# Replacements in an antibody Fv against a putative CC-NBS-LRR resistance protein

The target is a putative CC-NBS-LRR resistance protein from Trifolieae.

Target sequence, possibly a single domain: MWFKNELNCLPSIHKMTFTWCSHLKALPDWICNISSLQRIEMKSCYNLALLPDGMTRLTNLHTLEINSCPLLIEECQTKTSATWSKIDHIPNIGSSYGT

Starting Fv, numbered sequentially along each chain: VH: QVQLVQSGAEVKKPGSSVKVSCKASGGTFSDLTIGWVRQAPGQGLEWVGSVTPRYGKANYARKFQGRVTITADKSSNIAYMELTSLRFEDTAVYYCARIEGSISISSDPTARLYMDVWGQGTTVTVSS VL: QSALTQPPSASGSPGQSVTISCTGTYNDVENYVLDSWYQQHAGKVPKLMIFEGSKRPSGVPDRFSGSKSGNTASLTVSGLQAEDEADYYCSSNSFRSVAFVFGGGTKLTVL

In silico complex, binder last:
């Protein structure tokens, strides 16, 4: 993660996309320090099941798209889960299987 | 939702300085990055420089190094571009724009920049 | 800074497709990426049409498409309409330098 060590020097980042990250089990904590984020997209991350505790710090985050990430989708379907409590502040949460 | 409104037209003499303002509204100013682009009459777009207000960091095109200062005032949500030692060829429309970044993480991670919101432009005329 | 070369003009008839090319040399030290196109009508501010190589901002019709092969980016305008008459600029960006380079522009005329 070449930009992890340069967060204080980054321009304003509004969008992050995670695609075919088959080894990824959780979104990394450091994304929660990018206060400008408005949109996070996840596509085909088949082992992704966990979100960082700091998701609530992303107060500008308006859209979370979870496509073909079956473990995370299952976690988010339970509205009382710890995973759901991390993202229920986000106005637009979409999920789907497939394109 | 973010809007950029620039200061009015300026007429300046050679050797003087100009300071153009760019006021941002509709967002959190410290989360913006502001770029400056100019366009001389009948000419193309030319990159001037940028500022990241959160850190006060500025970057300048080599052509303008030493003559341009780009700053941000977080208390007023205004970015400034000051150009000194004005010449006739500095006559141009000066635009500010929001620089947005996106990061895509896959087997080949990429990071990209683009300018999606533009100010209305400020005409600077250098004449004797 | 890297130089970007565009043809100074291009033309087509309504309903046709026109492709504008942009070829760049890049600065290996700063790793500029050629991936963006801006439209500018006479007397108006520039407008982002293509970013990240082929993506369109909301409100840009899908008849505008971008592609890239090697150091050459292409903007294709299909189903050409009179309002497409404008100047078009390709652009490269450096994420690390927080900087942009523009091509010289292509004036698109709709015949």

All structures and outcomes here come from computation, and none was measured in an experiment.

## Heavy T33V and heavy I105Y

Heavy T33V with heavy I105Y ranks far worse than the starting design, which is kept. Originally, heavy T33 hydrogen-bonds to the backbone of target S12, and heavy I105 in CDR-H3 rests against target F3, M16 and F18. The variant cannot be placed reliably, so the cause is a guess: valine lacks the hydroxyl, and tyrosine may be too bulky.

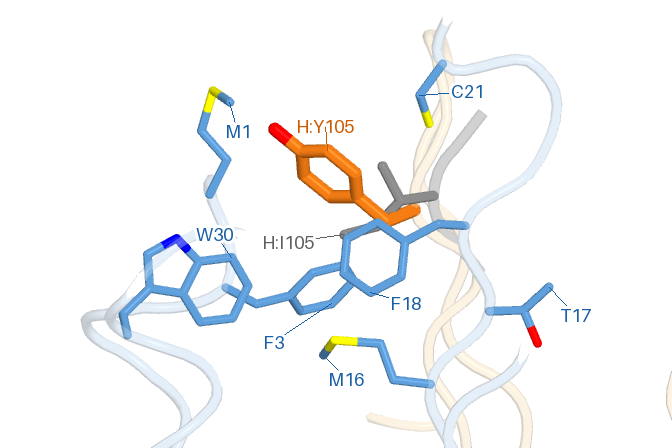
Heavy I105Y near target F3, M16 and F18, with the old side chain gray, the new one orange and target residues blue. Throughout, dashed lines are the polar contacts of just the one model drawn; the description keeps to bonds found in a majority of the models.

## Heavy T52I and heavy S106G

The calculation favors heavy T52I with heavy S106G, and both are carried forward. In CDR-H2, heavy T52 only grazes target L10, whereas isoleucine lies against target P11, a plausible nonpolar match. Heavy 106 stays peripheral, but its neighbor heavy S107 gains a backbone hydrogen bond with target T19, perhaps through glycine's flexibility. Either replacement could account for the gain.

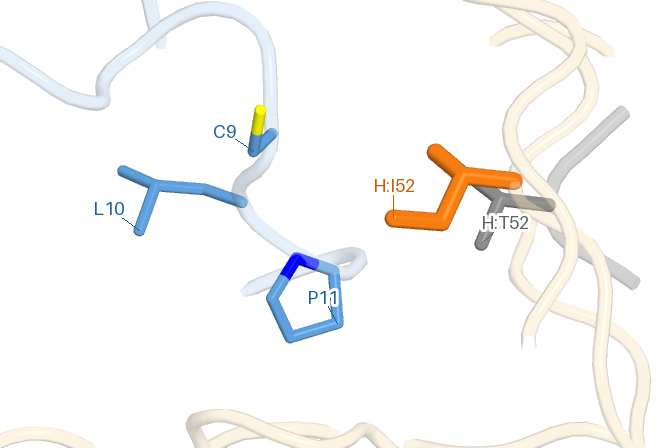
Heavy T52I beside target C9, L10 and P11.

## Heavy S104E and heavy G106S

Heavy S104E with the reversion heavy G106S is predicted to be harmless but no better, so neither is adopted. The glutamate reaches further than serine, lying against target T17 and hydrogen-bonding to target T19. Meanwhile, heavy S107 loses its contacts with target T19 and W20, so gains and losses may cancel.

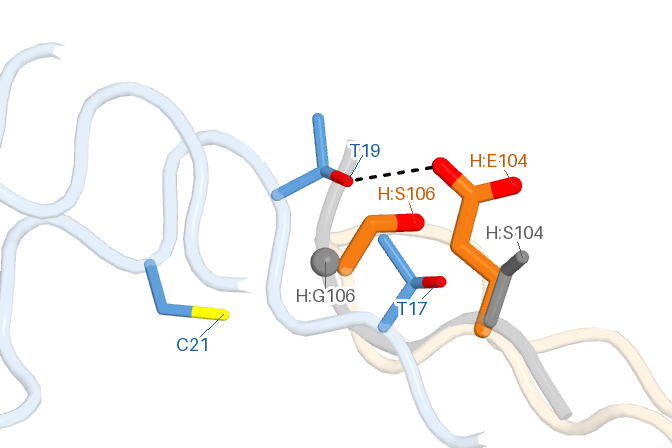
Heavy S104E and G106S with target T17, T19 and C21.

## Heavy T33L and heavy A111R

Combining heavy T33L and heavy A111R gives a much poorer predicted binder than the best design so far. Heavy T33 in CDR-H1 hydrogen-bonds to target S12, and heavy A111 in CDR-H3 sits against target W2. No trustworthy arrangement emerges for the variant, though the missing hydroxyl or crowding by either larger side chain could be responsible.

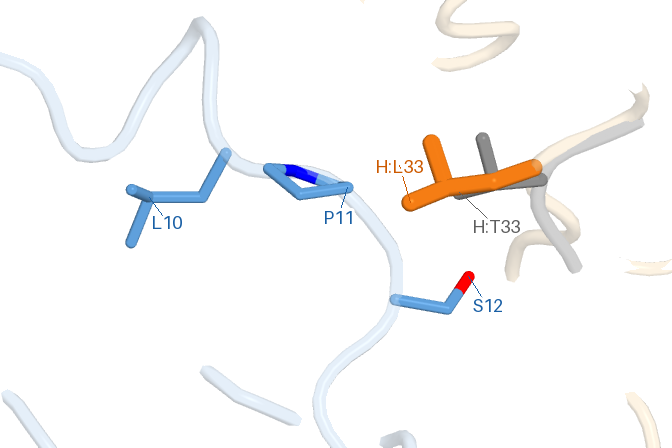
Heavy T33L, laid onto the earlier design's pose, near target L10, P11 and S12.

## Heavy I99N and heavy I105Q

Heavy I99N with heavy I105Q is strongly disfavored by the calculation. Before replacement, heavy I99 hardly reaches target S12, while heavy I105 contacts the rings of target F3 and F18. The new contacts are too uncertain to describe. A polar amide may suit that aromatic patch poorly, and asparagine could separately disturb the base of CDR-H3.

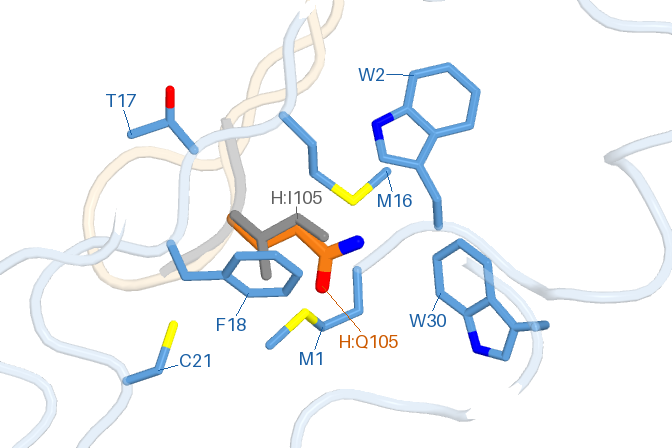
Heavy I105Q among target W2, M16, F18 and W30.

## Heavy Y55F and light F95K

The variant with heavy Y55F and light F95K ranks worse and is dropped. Without its hydroxyl, heavy 55 loses a hydrogen bond to the backbone of target L7 and moves from target N8 to C9. In CDR-L3, lysine gives up the phenylalanine's packing against target W2, L10, P11 and I13. Heavy D31 also loses contacts, so the cost may be spread out.

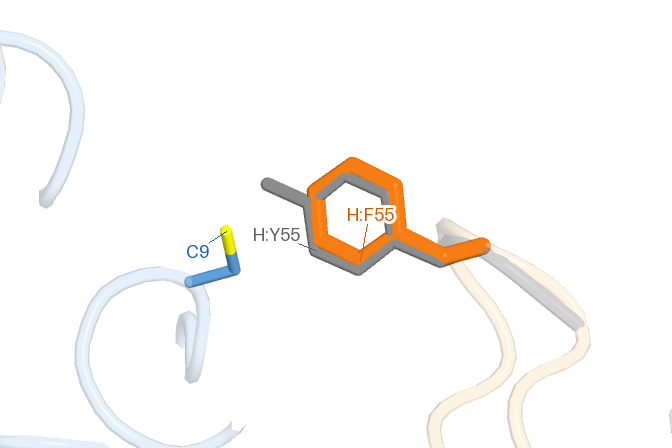
Heavy Y55F beside target C9, with the old binder laid onto the new pose.

## Heavy E100S and heavy S104E

Heavy E100S with heavy S104E is predicted to be helpful, and this becomes the best design so far. Serine preserves the glutamate's hydrogen bond and packing with target H14, which heavy R98 now touches too. Heavy E104 again engages target T17 and T19, and heavy I105 gains contact with target M16 and W30. Since heavy S104E earlier gave no net gain, the benefit may depend on the smaller heavy S100 or on retaining heavy G106.

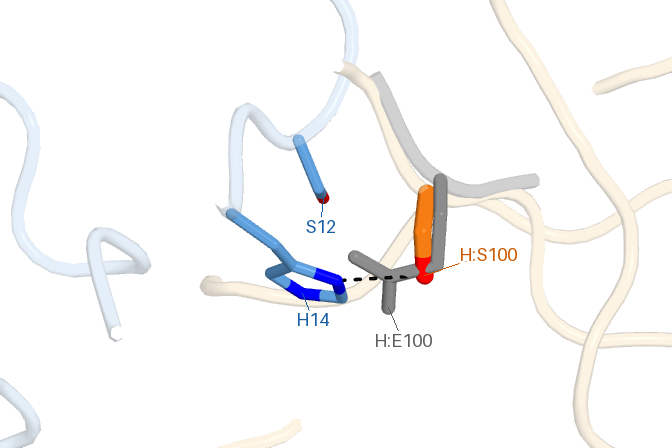
Heavy E100S next to target S12 and H14.

## Heavy I103L and light F95R

Heavy I103L with light F95R yields a better predicted binder, and both are kept. Leucine retains the backbone pairing with target K15 and T17 and the packing against target F3, I13 and M16, while adding target N8. Arginine abandons the nonpolar contacts of light F95 and only brushes target F3 and L7.

The antibody also shifts, bringing heavy I52 against target L10 and heavy R54 to target P11 and N33. This repositioning may outweigh the lost aromatic packing, but neither replacement can be credited alone.

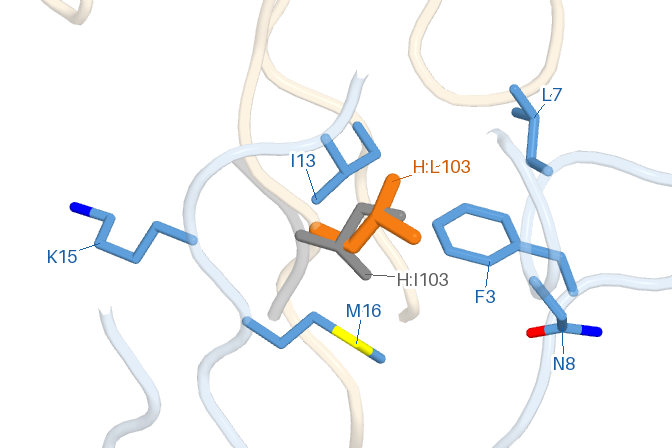
Heavy I103L amid target F3, N8, I13 and M16.

## Heavy P109A and light S97T

The calculation disfavors heavy P109A with light S97T. Heavy P109 in CDR-H3 lies against target M1, W2 and F3, whereas alanine only skims target W2 and L7. Light 97 is marginal to the interface with either side chain. Losing proline's contact surface and rigidity is thus a plausible, though unproven, explanation.

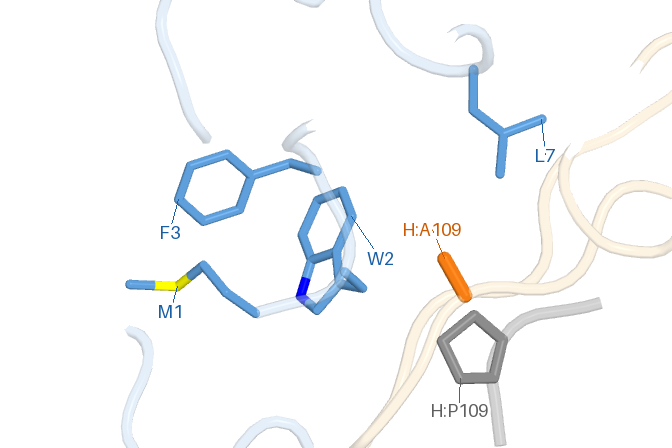
Heavy P109A with target M1, W2, F3 and L7.

## Heavy I52R and heavy G106D

Together, heavy I52R and heavy G106D are predicted to be very harmful. Arginine trades packing against target L10 and P11 for a hydrogen bond to the target L10 backbone. Aspartate loses the backbone bond that heavy G106 now makes with target M1. The antibody moves, and heavy R54 leaves target P11 and N33, suggesting that the new bond cannot repay the losses.

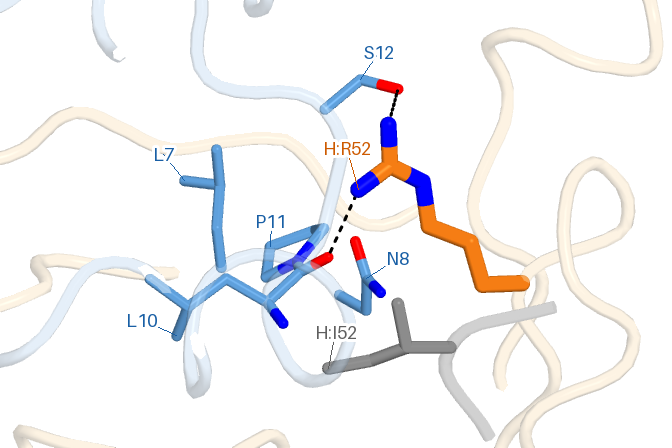
Heavy I52R near target N8, L10, P11 and S12.

## Heavy S102D and heavy G106I

Heavy S102D with heavy G106I ranks far worse than the best design so far. Like serine, aspartate touches target K15, but it forms no salt bridge despite the opposite charges. Isoleucine loses the backbone bond to target M1, and heavy L103 parts from target F3. The loop may have trouble accommodating a larger residue at heavy 106.

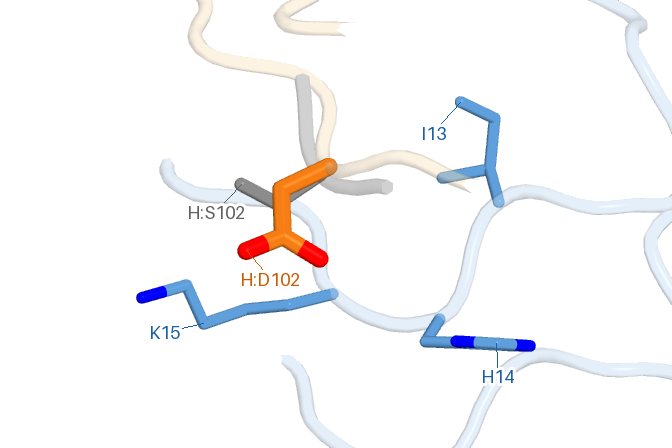
Heavy S102D alongside target I13, H14 and K15.

## Heavy S102D and heavy P109V

Pairing heavy S102D with heavy P109V produces a poorer predicted binder. Aspartate adds a hydrogen bond to the backbone of target K15. Valine keeps proline's contacts with target W2 and F3 but not M1, and heavy I105 loses target M1 and M16. The extra polar contact apparently does not offset the reduced packing.

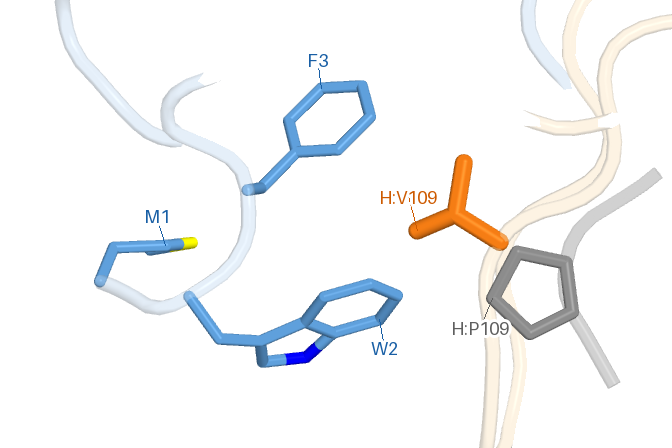
Heavy P109V beside target M1, W2 and F3.

## Heavy S100R and heavy P109V

Heavy S100R with heavy P109V is disfavored by the calculation. Heavy S100 by now only grazes target S12, while arginine reaches target H14. Valine this time keeps target M1 but loses W2 and F3. In neither pairing does it cover everything proline does, which may explain both results.

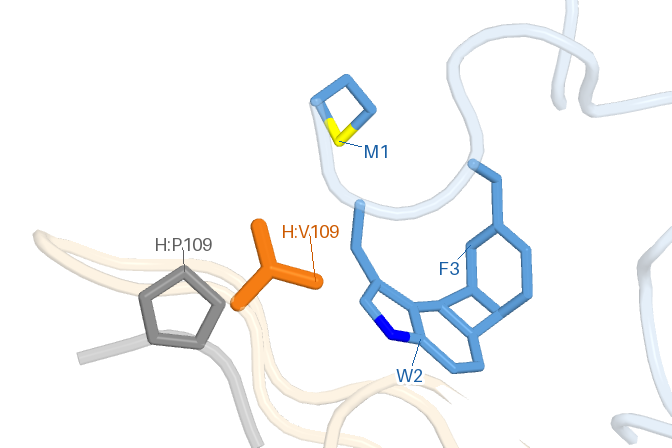
Heavy P109V in this variant, with target M1, W2 and F3.

## Heavy I52L and light K55D

The combination of heavy I52L and light K55D is predicted to be harmful. Aspartate in CDR-L2 removes a positive charge near target K15, which should ease repulsion, but finds no stable contact itself. Leucine holds target L10 and loses P11, as heavy R54 also loses target P11. Side-chain shape may therefore matter at heavy 52, beyond hydrophobicity.

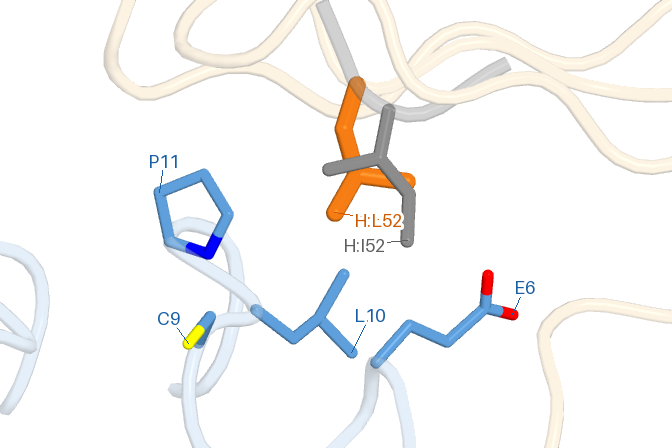
Heavy I52L near target E6, C9, L10 and P11.

## Heavy L103V and heavy L113V

With heavy L103V and heavy L113V, the design ranks much worse. Heavy V103 maintains the backbone pairing but no longer reaches target F3, and heavy I105 and P109 both lose target M1. Heavy 113 only brushes target L10 and I13 before and after. The contacts point toward the shortening at heavy 103, although heavy L113 could help support the loop.

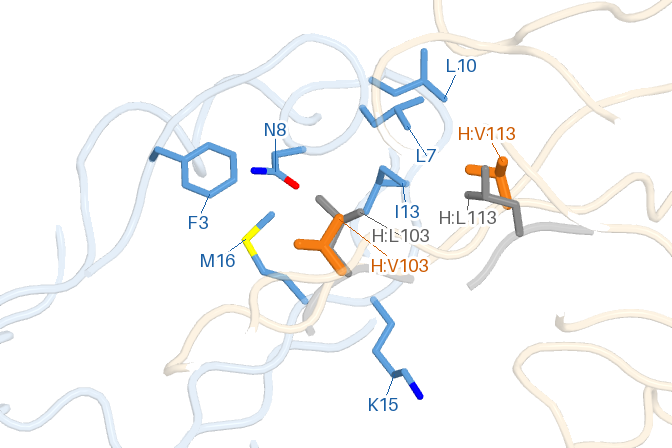
Heavy L103V and L113V among target F3, N8, L10, I13 and M16.

## Heavy D31E and heavy P109H

Heavy D31E with heavy P109H makes a poorer predicted binder. The longer acid in CDR-H1 switches its hydrogen bond from target S35 to N60. Histidine retains only target F3 of proline's partners. New contacts appear elsewhere, including heavy N59 with target E6, but seem insufficient to compensate.

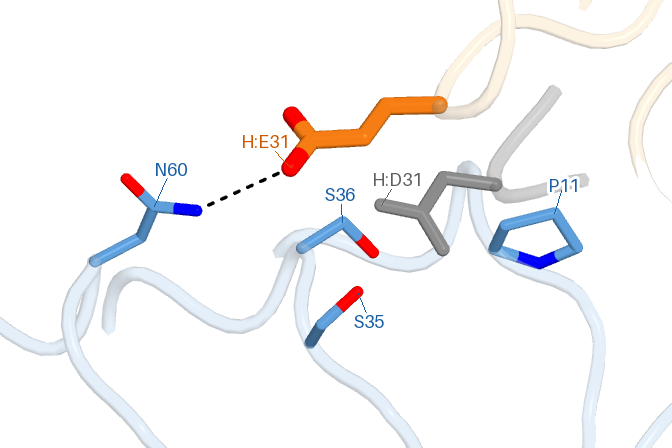
Heavy D31E with target P11, S35, S36 and N60.

## The final design

The best design overall carries heavy T52I, E100S, I103L, S104E and S106G, plus light F95R. It ranks far better than the start, and its interface is predicted with confidence.

Final sequences: VH: QVQLVQSGAEVKKPGSSVKVSCKASGGTFSDLTIGWVRQAPGQGLEWVGSVIPRYGKANYARKFQGRVTITADKSSNIAYMELTSLRFEDTAVYYCARISGSLEIGSDPTARLYMDVWGQGTTVTVSS VL: QSALTQPPSASGSPGQSVTISCTGTYNDVENYVLDSWYQQHAGKVPKLMIFEGSKRPSGVPDRFSGSKSGNTASLTVSGLQAEDEADYYCSSNSRRSVAFVFGGGTKLTVL

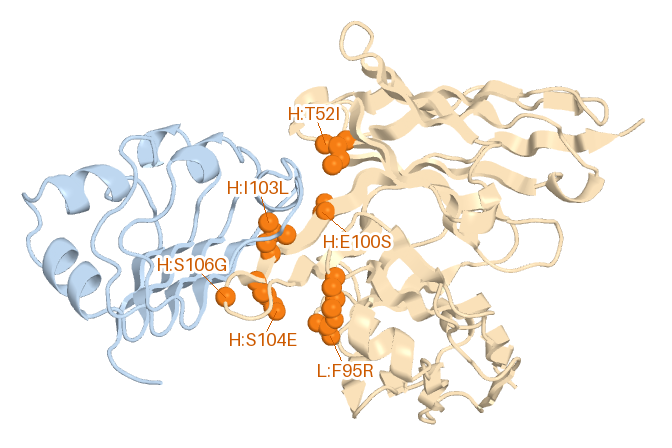
The whole final complex, with the target pale blue, the binder pale orange and side chains that differ from the start as orange spheres.

## What this target wants from a binder

The predictions favor a CDR-H3 that pairs its backbone with the target's, joining heavy G101, L103 and I105 to target H14, K15, T17 and T19. Sizeable aliphatic side chains, leucine at heavy 103 and isoleucine at heavy 105, cover the nonpolar surface around target F3, I13, M16 and F18. Glycine at heavy 106 and proline at heavy 109 suit the first residues of the target sequence.

Around this core, the calculation prefers isoleucine at heavy 52 against target L10 and P11. The favored design keeps hydrogen-bonding side chains at heavy T33, R54, Y55 and Y114, and the acidic light E52 opposite target K15. It needs neither an acid at heavy 100 nor an aromatic ring at light 95.

Because replacements come in pairs, individual warnings remain inferences. The predictions disfavor variants that remove the hydroxyl at heavy 33, put leucine or arginine at heavy 52, shorten heavy 103, put tyrosine or glutamine at heavy 105, put aspartate or isoleucine at heavy 106, or replace heavy P109. They also argue against giving up nonpolar packing in CDR-H2 or CDR-H3 for an extra hydrogen bond or a seemingly better charge match.